# Tuning a minibinder against an SseB N-terminal domain

The target is an SseB protein N-terminal domain-containing protein from an unclassified Desulfuromonas, possibly just one domain of it: MTPLDQALKSLHDDPESLENRHHFYSLFLQSNFFVPIFDQESGGVSSATGPKADPEKALPLIMEADGSNFMMLFDEEERVTAWAEEEVQCLTMPGYVAIAMATEGLHLAMNVGTDHAKQFVPEEINWLKQVVEKSAEAGAE

The starting binder has 72 residues: KTLIEKVLEEEIKKMANSKKFSELFGIYIEDLGPSGKKKKISKESQEKLKKHLSEENKKYIKRLYEIFKKNQ

Predicted starting complex, target first:
């Protein structure tokens, strides 16, 4: 049970709570995530035993399910390994960077394979983009 | 409070009582990924992401790091 798992559980238990909404999304945006790396040569995940990815050029893995496209995020490395069923190379990034990277129409899939999985839909991501942009503007002054 | 926490508080208040906001909670994704039944890489979205991560987007991301680390 990670802090993010606890925040998501509290939000699920009382979704009308403004405190629970604030706690979950603030923790999400400021937490670091492991993000599987796409291997252009194999067309799959970047295996831990494969050529070492260059973090400057590496791309997050995007999965397709039921007509939707997802960037995969995990708050623990062991959750990546459990999901992938092998050790894979990952980027690490805060939630606000994952939001900044997301292309139009992309979903996020967080902690898939656990009891604490959450999908972020495009409208939710667009709202979070606005939060990030406004926060950056406030900090630039 | 961080810059993100302050702005998020205001944005949450603006969306209070939104029917759409309530619908965004509780979504579970059990069939996503290599361990699921429908493991597919999205080649078109991979290429779209590659184009999006231009020098401009990379500069924006670097600026986010500078601002949010400075104001921690």
């Amino acid at each position: 049970m990670t802090p993010l798992d606890q925040a998501l559980k509290s939000l699920h238990d009382d979704p009308e709570s403004l405190e629970n909404r604030h706690h979950f999304y603030s923790l999400f945006l400021q937490s670091n995530f492991f993000v599987p790396i796409f291997d252009q040569e194999s067309g799959g995940v970047s295996s831990a035993t494969g050529p070492k990815a260059d973090p400057e050029k590496a791309l997050p893995l995007i999965m397709e399910a039921d007509g939707s496209n997802f960037m995969m995020l995990f708050d623990e490395e062991e959750r990546v390994t459990a999901w992938a069923e092998e050790e894979v190379q990952c980027l690490t990034m805060p939630g606000y960077v994952a939001i900044a990277m997301a292309t139009e129409g992309l979903h996020l899939a967080m902690n898939v394979g656990t009891d604490h999985a959450k999908q972020f839909v495009p409208e939710e991501i667009n709202w979070l983009k606005q939060v990030v942009e406004k926060s950056a503007e406030a900090g630039a002054e | 409070k961080t810059l993100i926490e302050k702005v998020l508080e205001e944005e949450i208040k603006k969306m209070a009582n939104s029917k759409k906001f309530s619908e965004l909670f509780g979504i579970y994704i059990e069939d996503l990924g290599p361990s699921g039944k429908k493991k597919k890489i999205s080649k078109e979205s991979q290429e779209k992401l590659k184009k999006h991560l231009s020098e401009e987007n990379k500069k924006y991301i670097k600026r986010l790091y500078e601002i949010f680390k400075k104001n921690q």

The site is broad. The binder's first two helices meet target helices carrying Arg21, Tyr25 and Trp127. A long binder loop crosses the strands around target Met63 and Phe70, helix 3 lies by target Ile62, and helix 4 reaches target Tyr96 and Val132.

Every structure and binding effect here comes from computation rather than measurement. Mutations are always in the binder, and each trial is compared with the baseline, the best design so far.

## 1. What does Phe21→Glu/Ser35→Ala do?

Prediction: Binding is essentially unchanged, so the baseline stays. Binder Phe21 packs against target Arg21 and Tyr25. Glutamate loses the tyrosine but forms a salt bridge with the arginine, possibly an even trade. Ala35 gives up serine's contact with target Glu85.

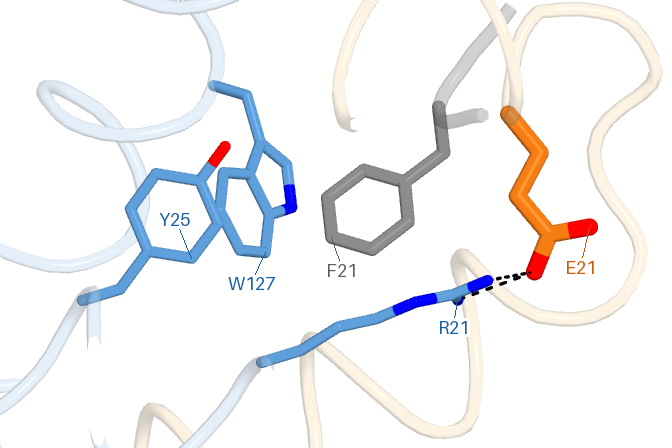
Phe21→Glu near target Arg21, Tyr25 and Trp127, with the old side chain gray, the new one orange and the target blue. Here and below, any dashes link polar atoms that lie close in one sampled model; the discussion ignores those that don't recur across predictions.

## 2. How does Ile29→Thr/Lys40→Arg fare?

Prediction: Binding holds about level, and neither mutation is kept. Binder residue 29 swaps target Lys118 and Gln119 for His12. Arg40 preserves the hydrogen bond to target Glu64, which runs between backbones and needs no particular side chain.

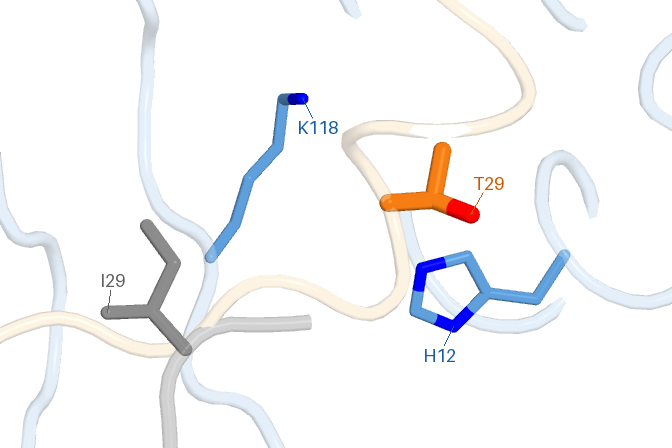
Ile29→Thr near target His12 and Lys118, with the old binder overlaid on the new pose.

## 3. What about Ala16→Val/Leu53→Glu?

Prediction: The pair impairs binding and is dropped. Val16 settles against target Leu18, but Glu53 loses leucine's contact with target Met101 and only grazes Leu59. A charge probably suits that greasy patch poorly.

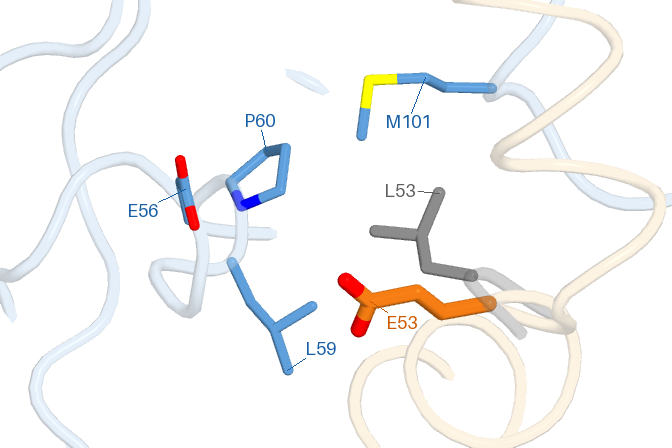
Leu53→Glu near target Glu56, Leu59, Pro60 and Met101.

## 4. Does Leu24→Phe/Leu32→Ile matter?

Prediction: Binding hardly moves, and the baseline stands. Phe24 extends from target Glu124 to Val121 and Glu123. Ile32 keeps target Phe70, trades Val112 for Met63, Ala65 and Met72, and makes a backbone hydrogen bond to Trp83. Binder Glu30 approaches the like-charged target Asp66, which may offset these gains.

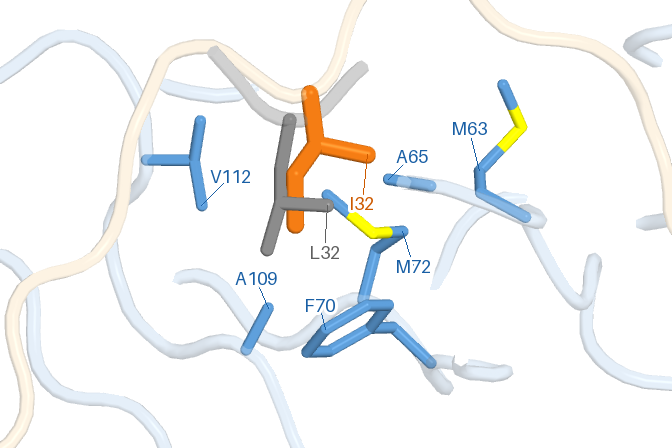
Leu32→Ile among target Met63, Ala65, Phe70, Met72, Ala109 and Val112.

## 5. What follows from Phe25→Thr/Tyr65→Phe/Ile67→Met?

Prediction: Binding is impaired, and all three are discarded. The small Thr25 keeps target Leu11 but loses Pro15 and Arg21, while Phe65 loses target Val97. Met67 adds target Ala140, apparently too little to repay the lost packing.

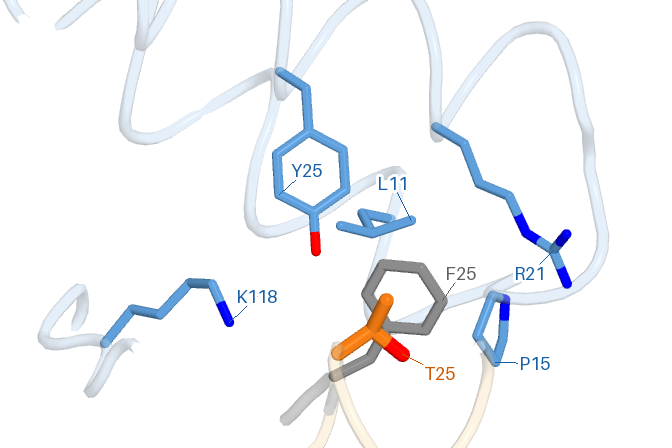
Phe25→Thr near target Leu11, Pro15, Arg21, Tyr25 and Lys118.

## 6. Where does Thr2→Leu/Ser45→Asn lead?

Prediction: This impairs binding, so the baseline remains. Binder Thr2 hydrogen-bonds to target Gln30, which leucine's side chain cannot do. Asn45 reproduces serine's contacts with target Ile62 and Asn69, making position 2 the likelier cause.

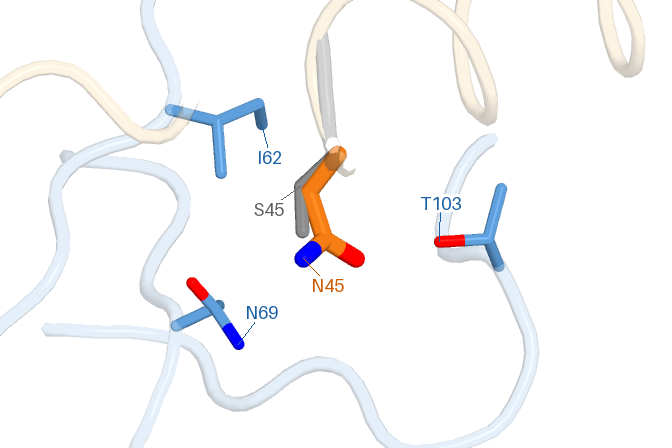
Ser45→Asn beside target Ile62, Asn69 and Thr103.

## 7. How does Glu11→Leu/Leu49→Val/Ile67→Val perform?

Prediction: The trio impairs binding and is set aside. Leu11 forfeits glutamate's salt bridge to target Lys134 and its packing on Trp127. The shorter Val49 no longer reaches target Thr103, while Val67 keeps isoleucine's partners. Either loss could contribute.

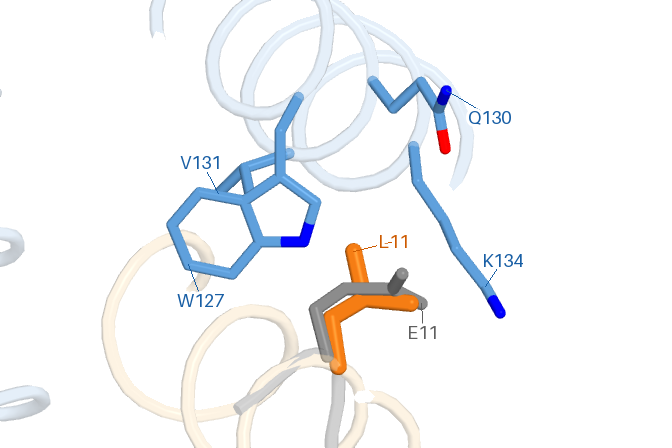
Glu11→Leu near target Trp127, Gln130, Val131 and Lys134.

## 8. What happens with Glu11→Asp/Gln46→Tyr/Phe68→Val?

Prediction: Binding is severely impaired, and nothing carries forward. Asp11 retains the salt bridge but loses target Trp127. Tyr46 lacks glutamine's hydrogen bonds to the target backbone at Pro60 and Ile62. Binder Phe68 spans target Tyr96, Val132, Ser135 and Ala136, whereas valine reaches only Tyr96, probably leaving a hydrophobic gap.

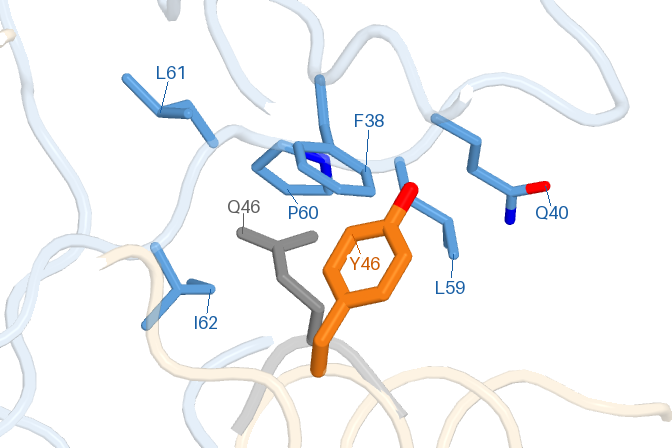
Gln46→Tyr near target Phe38, Gln40, Leu59, Pro60, Leu61 and Ile62.

## 9. What comes of Leu24→Trp/Tyr65→Ile?

Prediction: Binding improves, and this becomes the baseline. Where leucine meets only target Glu124, Trp24 also covers Val121, Glu123 and Trp127, and its backbone bonds to Lys118. Ile65 keeps target Val97 but releases Pro94. Reaching Trp127, which phenylalanine misses in trial 4, may matter, though neither mutation is tested alone.

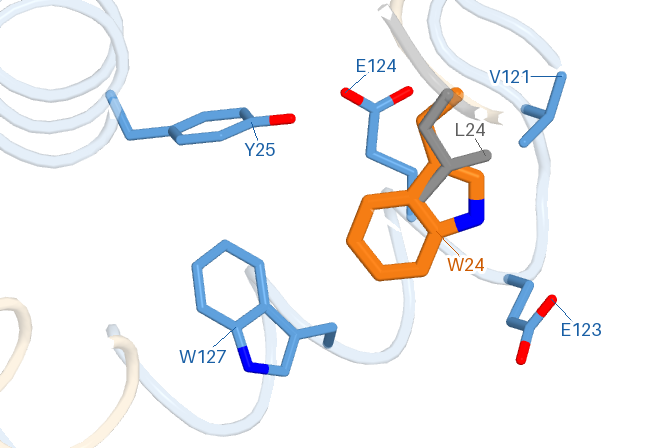
Leu24→Trp among target Tyr25, Val121, Glu123, Glu124 and Trp127.

## 10. Does Ile27→Val/Lys70→Glu shift anything?

Prediction: There is no appreciable change in binding, and neither is adopted. Val27 keeps target Val121 and adds Gln119. Binder position 70 has no lasting target contact with either charge, which may explain its tolerance.

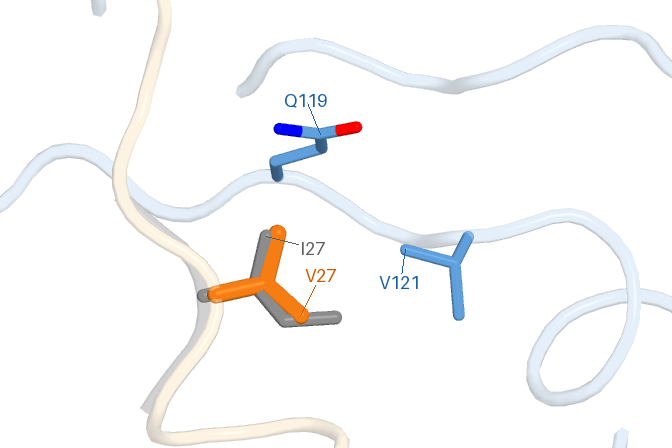
Ile27→Val beside target Gln119 and Val121.

## 11. How about Thr2→Leu/Asn71→Phe?

Prediction: The pair sharply impairs binding and is rejected. Leu2 again loses the bond to target Gln30, while Phe71 packs on target Gly139, which asparagine only brushes. Binder Ile4 also loses target Tyr96, as in trial 6, suggesting that Thr2 helps seat helix 1. The contacts do not fully explain the size of the drop.

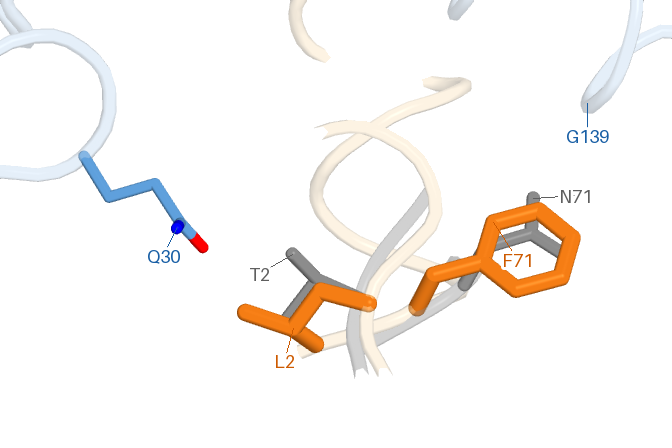
Thr2→Leu and Asn71→Phe with target Gln30 and Gly139.

## 12. What is the effect of Asn57→Asp/Arg63→Gln?

Prediction: Binding is impaired, leaving the baseline in place. The original residues merely skim target Ala100 and Ala140, and their replacements make no stable contact. Such small differences offer no clear explanation.

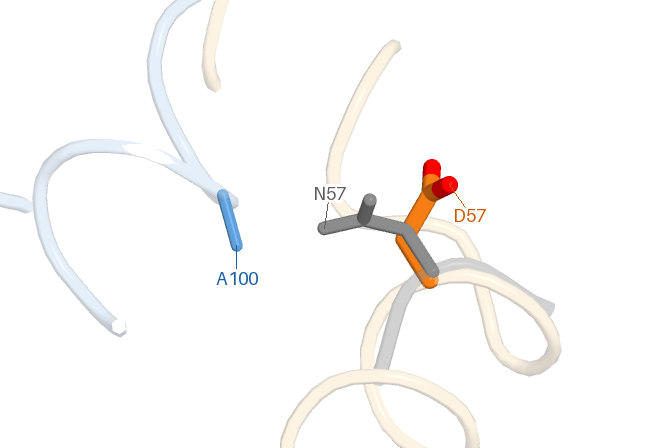
Asn57→Asp near target Ala100.

## 13. What does Leu8→Pro/Lys48→Leu bring?

Prediction: Binding is greatly impaired, and both are abandoned. Binder Leu8 nestles among target His22, Tyr25, Ser26, Trp127 and Val131. Proline loses them all and, lacking a backbone NH, probably disturbs helix 1. Leu48 also gives up lysine's hydrogen bond to the backbone of target Glu104.

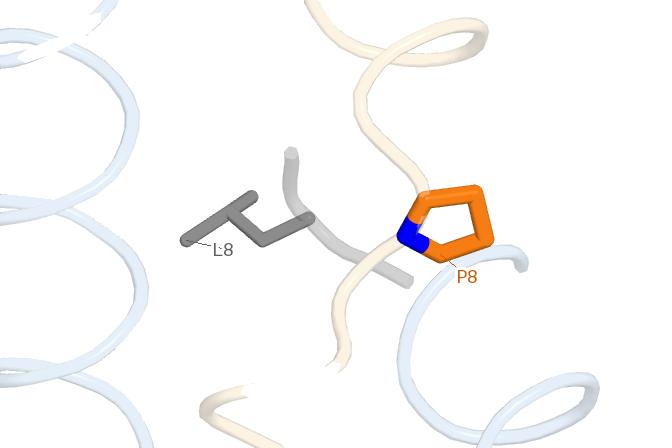
Leu8→Pro with the old binder overlaid on the new pose, and no target residue near enough to draw.

## 14. How does Leu32→Ile/Lys39→Gly turn out?

Prediction: The pair improves binding and forms the new baseline. Ile32 keeps target Phe70 and Trp83, exchanging Met72 and Val112 for Met63 and Ala65. Gly39 replaces a lysine with no steady partner, and binder Lys38 gains a salt bridge to target Asp66. Since Ile32 also appears in the neutral trial 4, glycine's flexibility may be helping the loop settle.

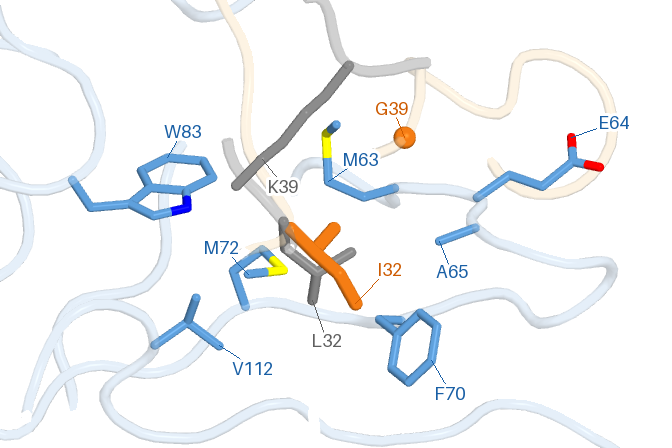
Leu32→Ile and Lys39→Gly near target Met63, Glu64, Ala65, Phe70, Met72, Trp83 and Val112.

## 15. What results from Phe25→Leu/Gly26→Glu/Gln46→Val?

Prediction: Binding improves, and all three join the baseline. Leu25 keeps target Leu11, His12 and Lys118, adds Pro15, and loses Leu8, Phe24 and Tyr25. Val46 sheds glutamine's hydrogen bonds but packs against the hydrophobic target Phe38, Leu59 and Ile62. Glu26 has no steady target contact, though it may stabilize helix 2 better than glycine. The credit cannot be divided.

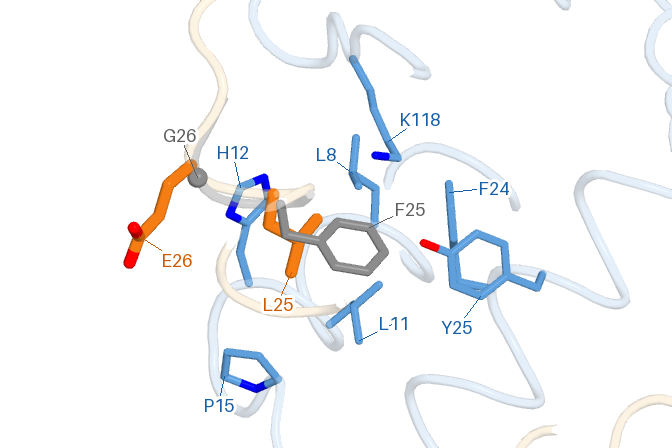
Phe25→Leu and Gly26→Glu near target Leu8, Leu11, His12, Pro15, Phe24, Tyr25 and Lys118.

## 16. What changes with Pro34→Phe/His52→Met?

Prediction: These impair binding and are not kept. Binder residue 34 leaves target Trp83 for Ala65 and Phe70, while Met52 stays on target Thr103. Binder Tyr28 and Lys37 both lose hydrogen bonds to the target, suggesting that proline helps shape the loop.

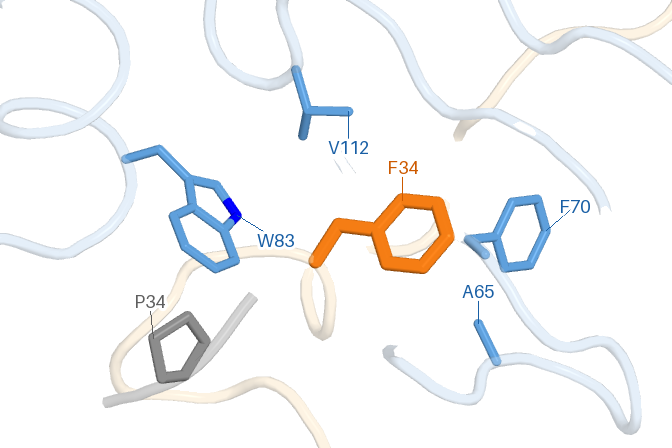
Pro34→Phe near target Ala65, Phe70, Trp83 and Val112, with the old binder overlaid on the new pose.

## 17. How does Leu8→Glu/Ile32→Lys play out?

Prediction: Binding is badly impaired, so the baseline holds. Glu8 hydrogen-bonds to target Ser26 but loses Trp127, and Lys32 loses all of isoleucine's contacts. Both put charge at largely nonpolar sites, where shedding water is likely to be costly.

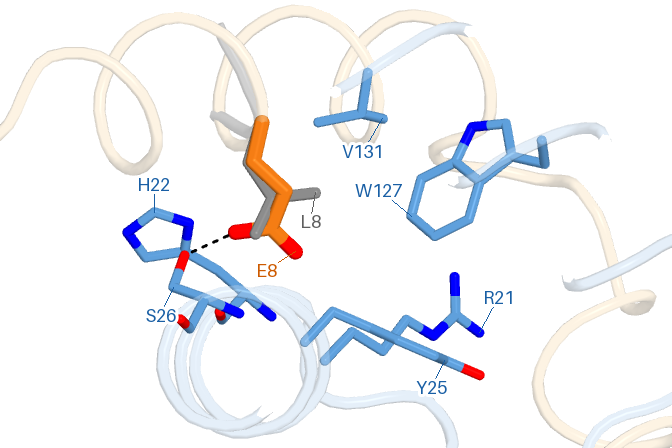
Leu8→Glu among target Arg21, His22, Tyr25, Ser26, Trp127 and Val131.

## 18. What difference does Ile4→Leu/Lys20→Leu make?

Prediction: Binding stays much the same, as does the baseline. Leu4 keeps target Leu29, Gln30 and Tyr96 and adds Val132 and Ser135. Leu20 loses lysine's salt bridge to target Glu123, so the effects may cancel.

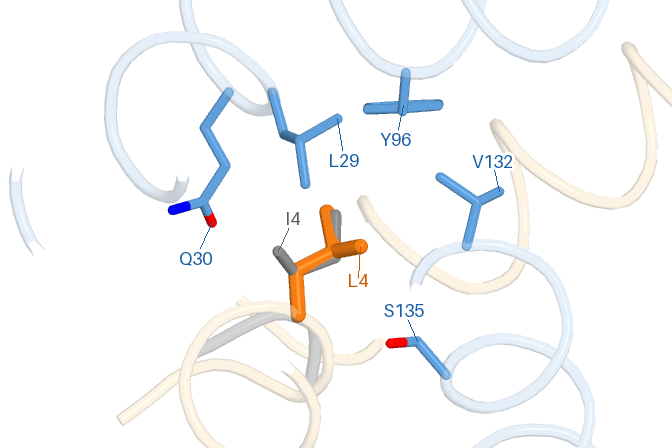
Ile4→Leu among target Leu29, Gln30, Tyr96, Val132 and Ser135.

## 19. What happens with Lys38→Ser/Val46→Gln/Ile65→Tyr?

Prediction: Binding is heavily impaired, and the set is discarded. The binder adopts a different pose. Ser38 loses the salt bridge to target Asp66 and lands by His12, Gln46 moves to target Val112 and Gly113, and Tyr65 has no steady partner. Gln46 and Tyr65 both fit the starting pose, so neither alone is an obvious cause.

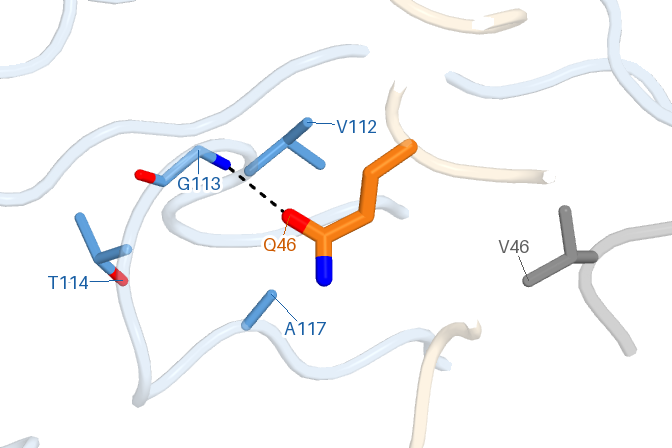
Val46→Gln near target Val112, Gly113, Thr114 and Ala117, with the old binder overlaid on the new pose.

## The final design

The best design comes from trial 15 and carries Leu24→Trp/Phe25→Leu/Gly26→Glu/Leu32→Ile/Lys39→Gly/Gln46→Val/Tyr65→Ile. It is predicted to bind far better than the start, with a confidently modelled interface.

Its sequence is: KTLIEKVLEEEIKKMANSKKFSEWLEIYIEDIGPSGKKGKISKESVEKLKKHLSEENKKYIKRLIEIFKKNQ

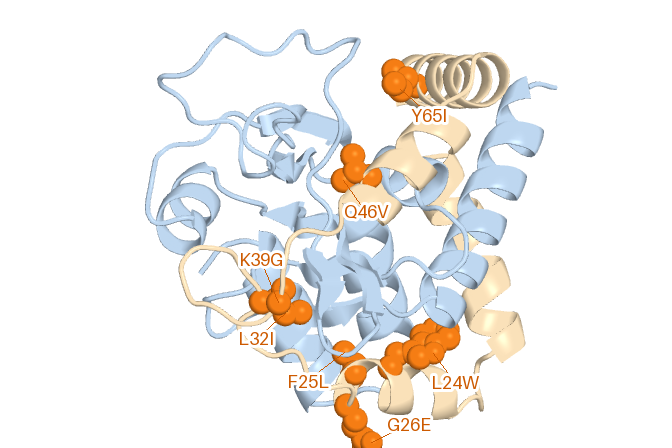
The whole final complex, with the target pale blue, the binder pale orange and side chains that differ from the start as orange spheres.

## What this target wants

The predictions favor hydrophobic anchors spread across the site, although every trial combines mutations, so individual roles are inferred. Binder Leu8 and Trp24 both pack on target Trp127, and Leu25 covers target Leu11 and Pro15. Branched side chains suit binder position 32 by target Phe70, position 46 by Phe38 and position 65 by Val97. Binder Leu49 and Leu53 cover target Met101, while the large ring of Phe68 bridges target Tyr96 and Val132.

Around these anchors, the favored polar pairs are binder Thr2 with target Gln30, Glu11 with Lys134 and Lys38 with Asp66. The binder's loop appears best served by Pro34 and Gly39.

The predictions argue against charge at binder positions 8, 32 and 53, proline in helix 1, leucine at position 2, and side chains as small as threonine at 25 or valine at 68. Extra contacts alone do not guarantee better predicted binding.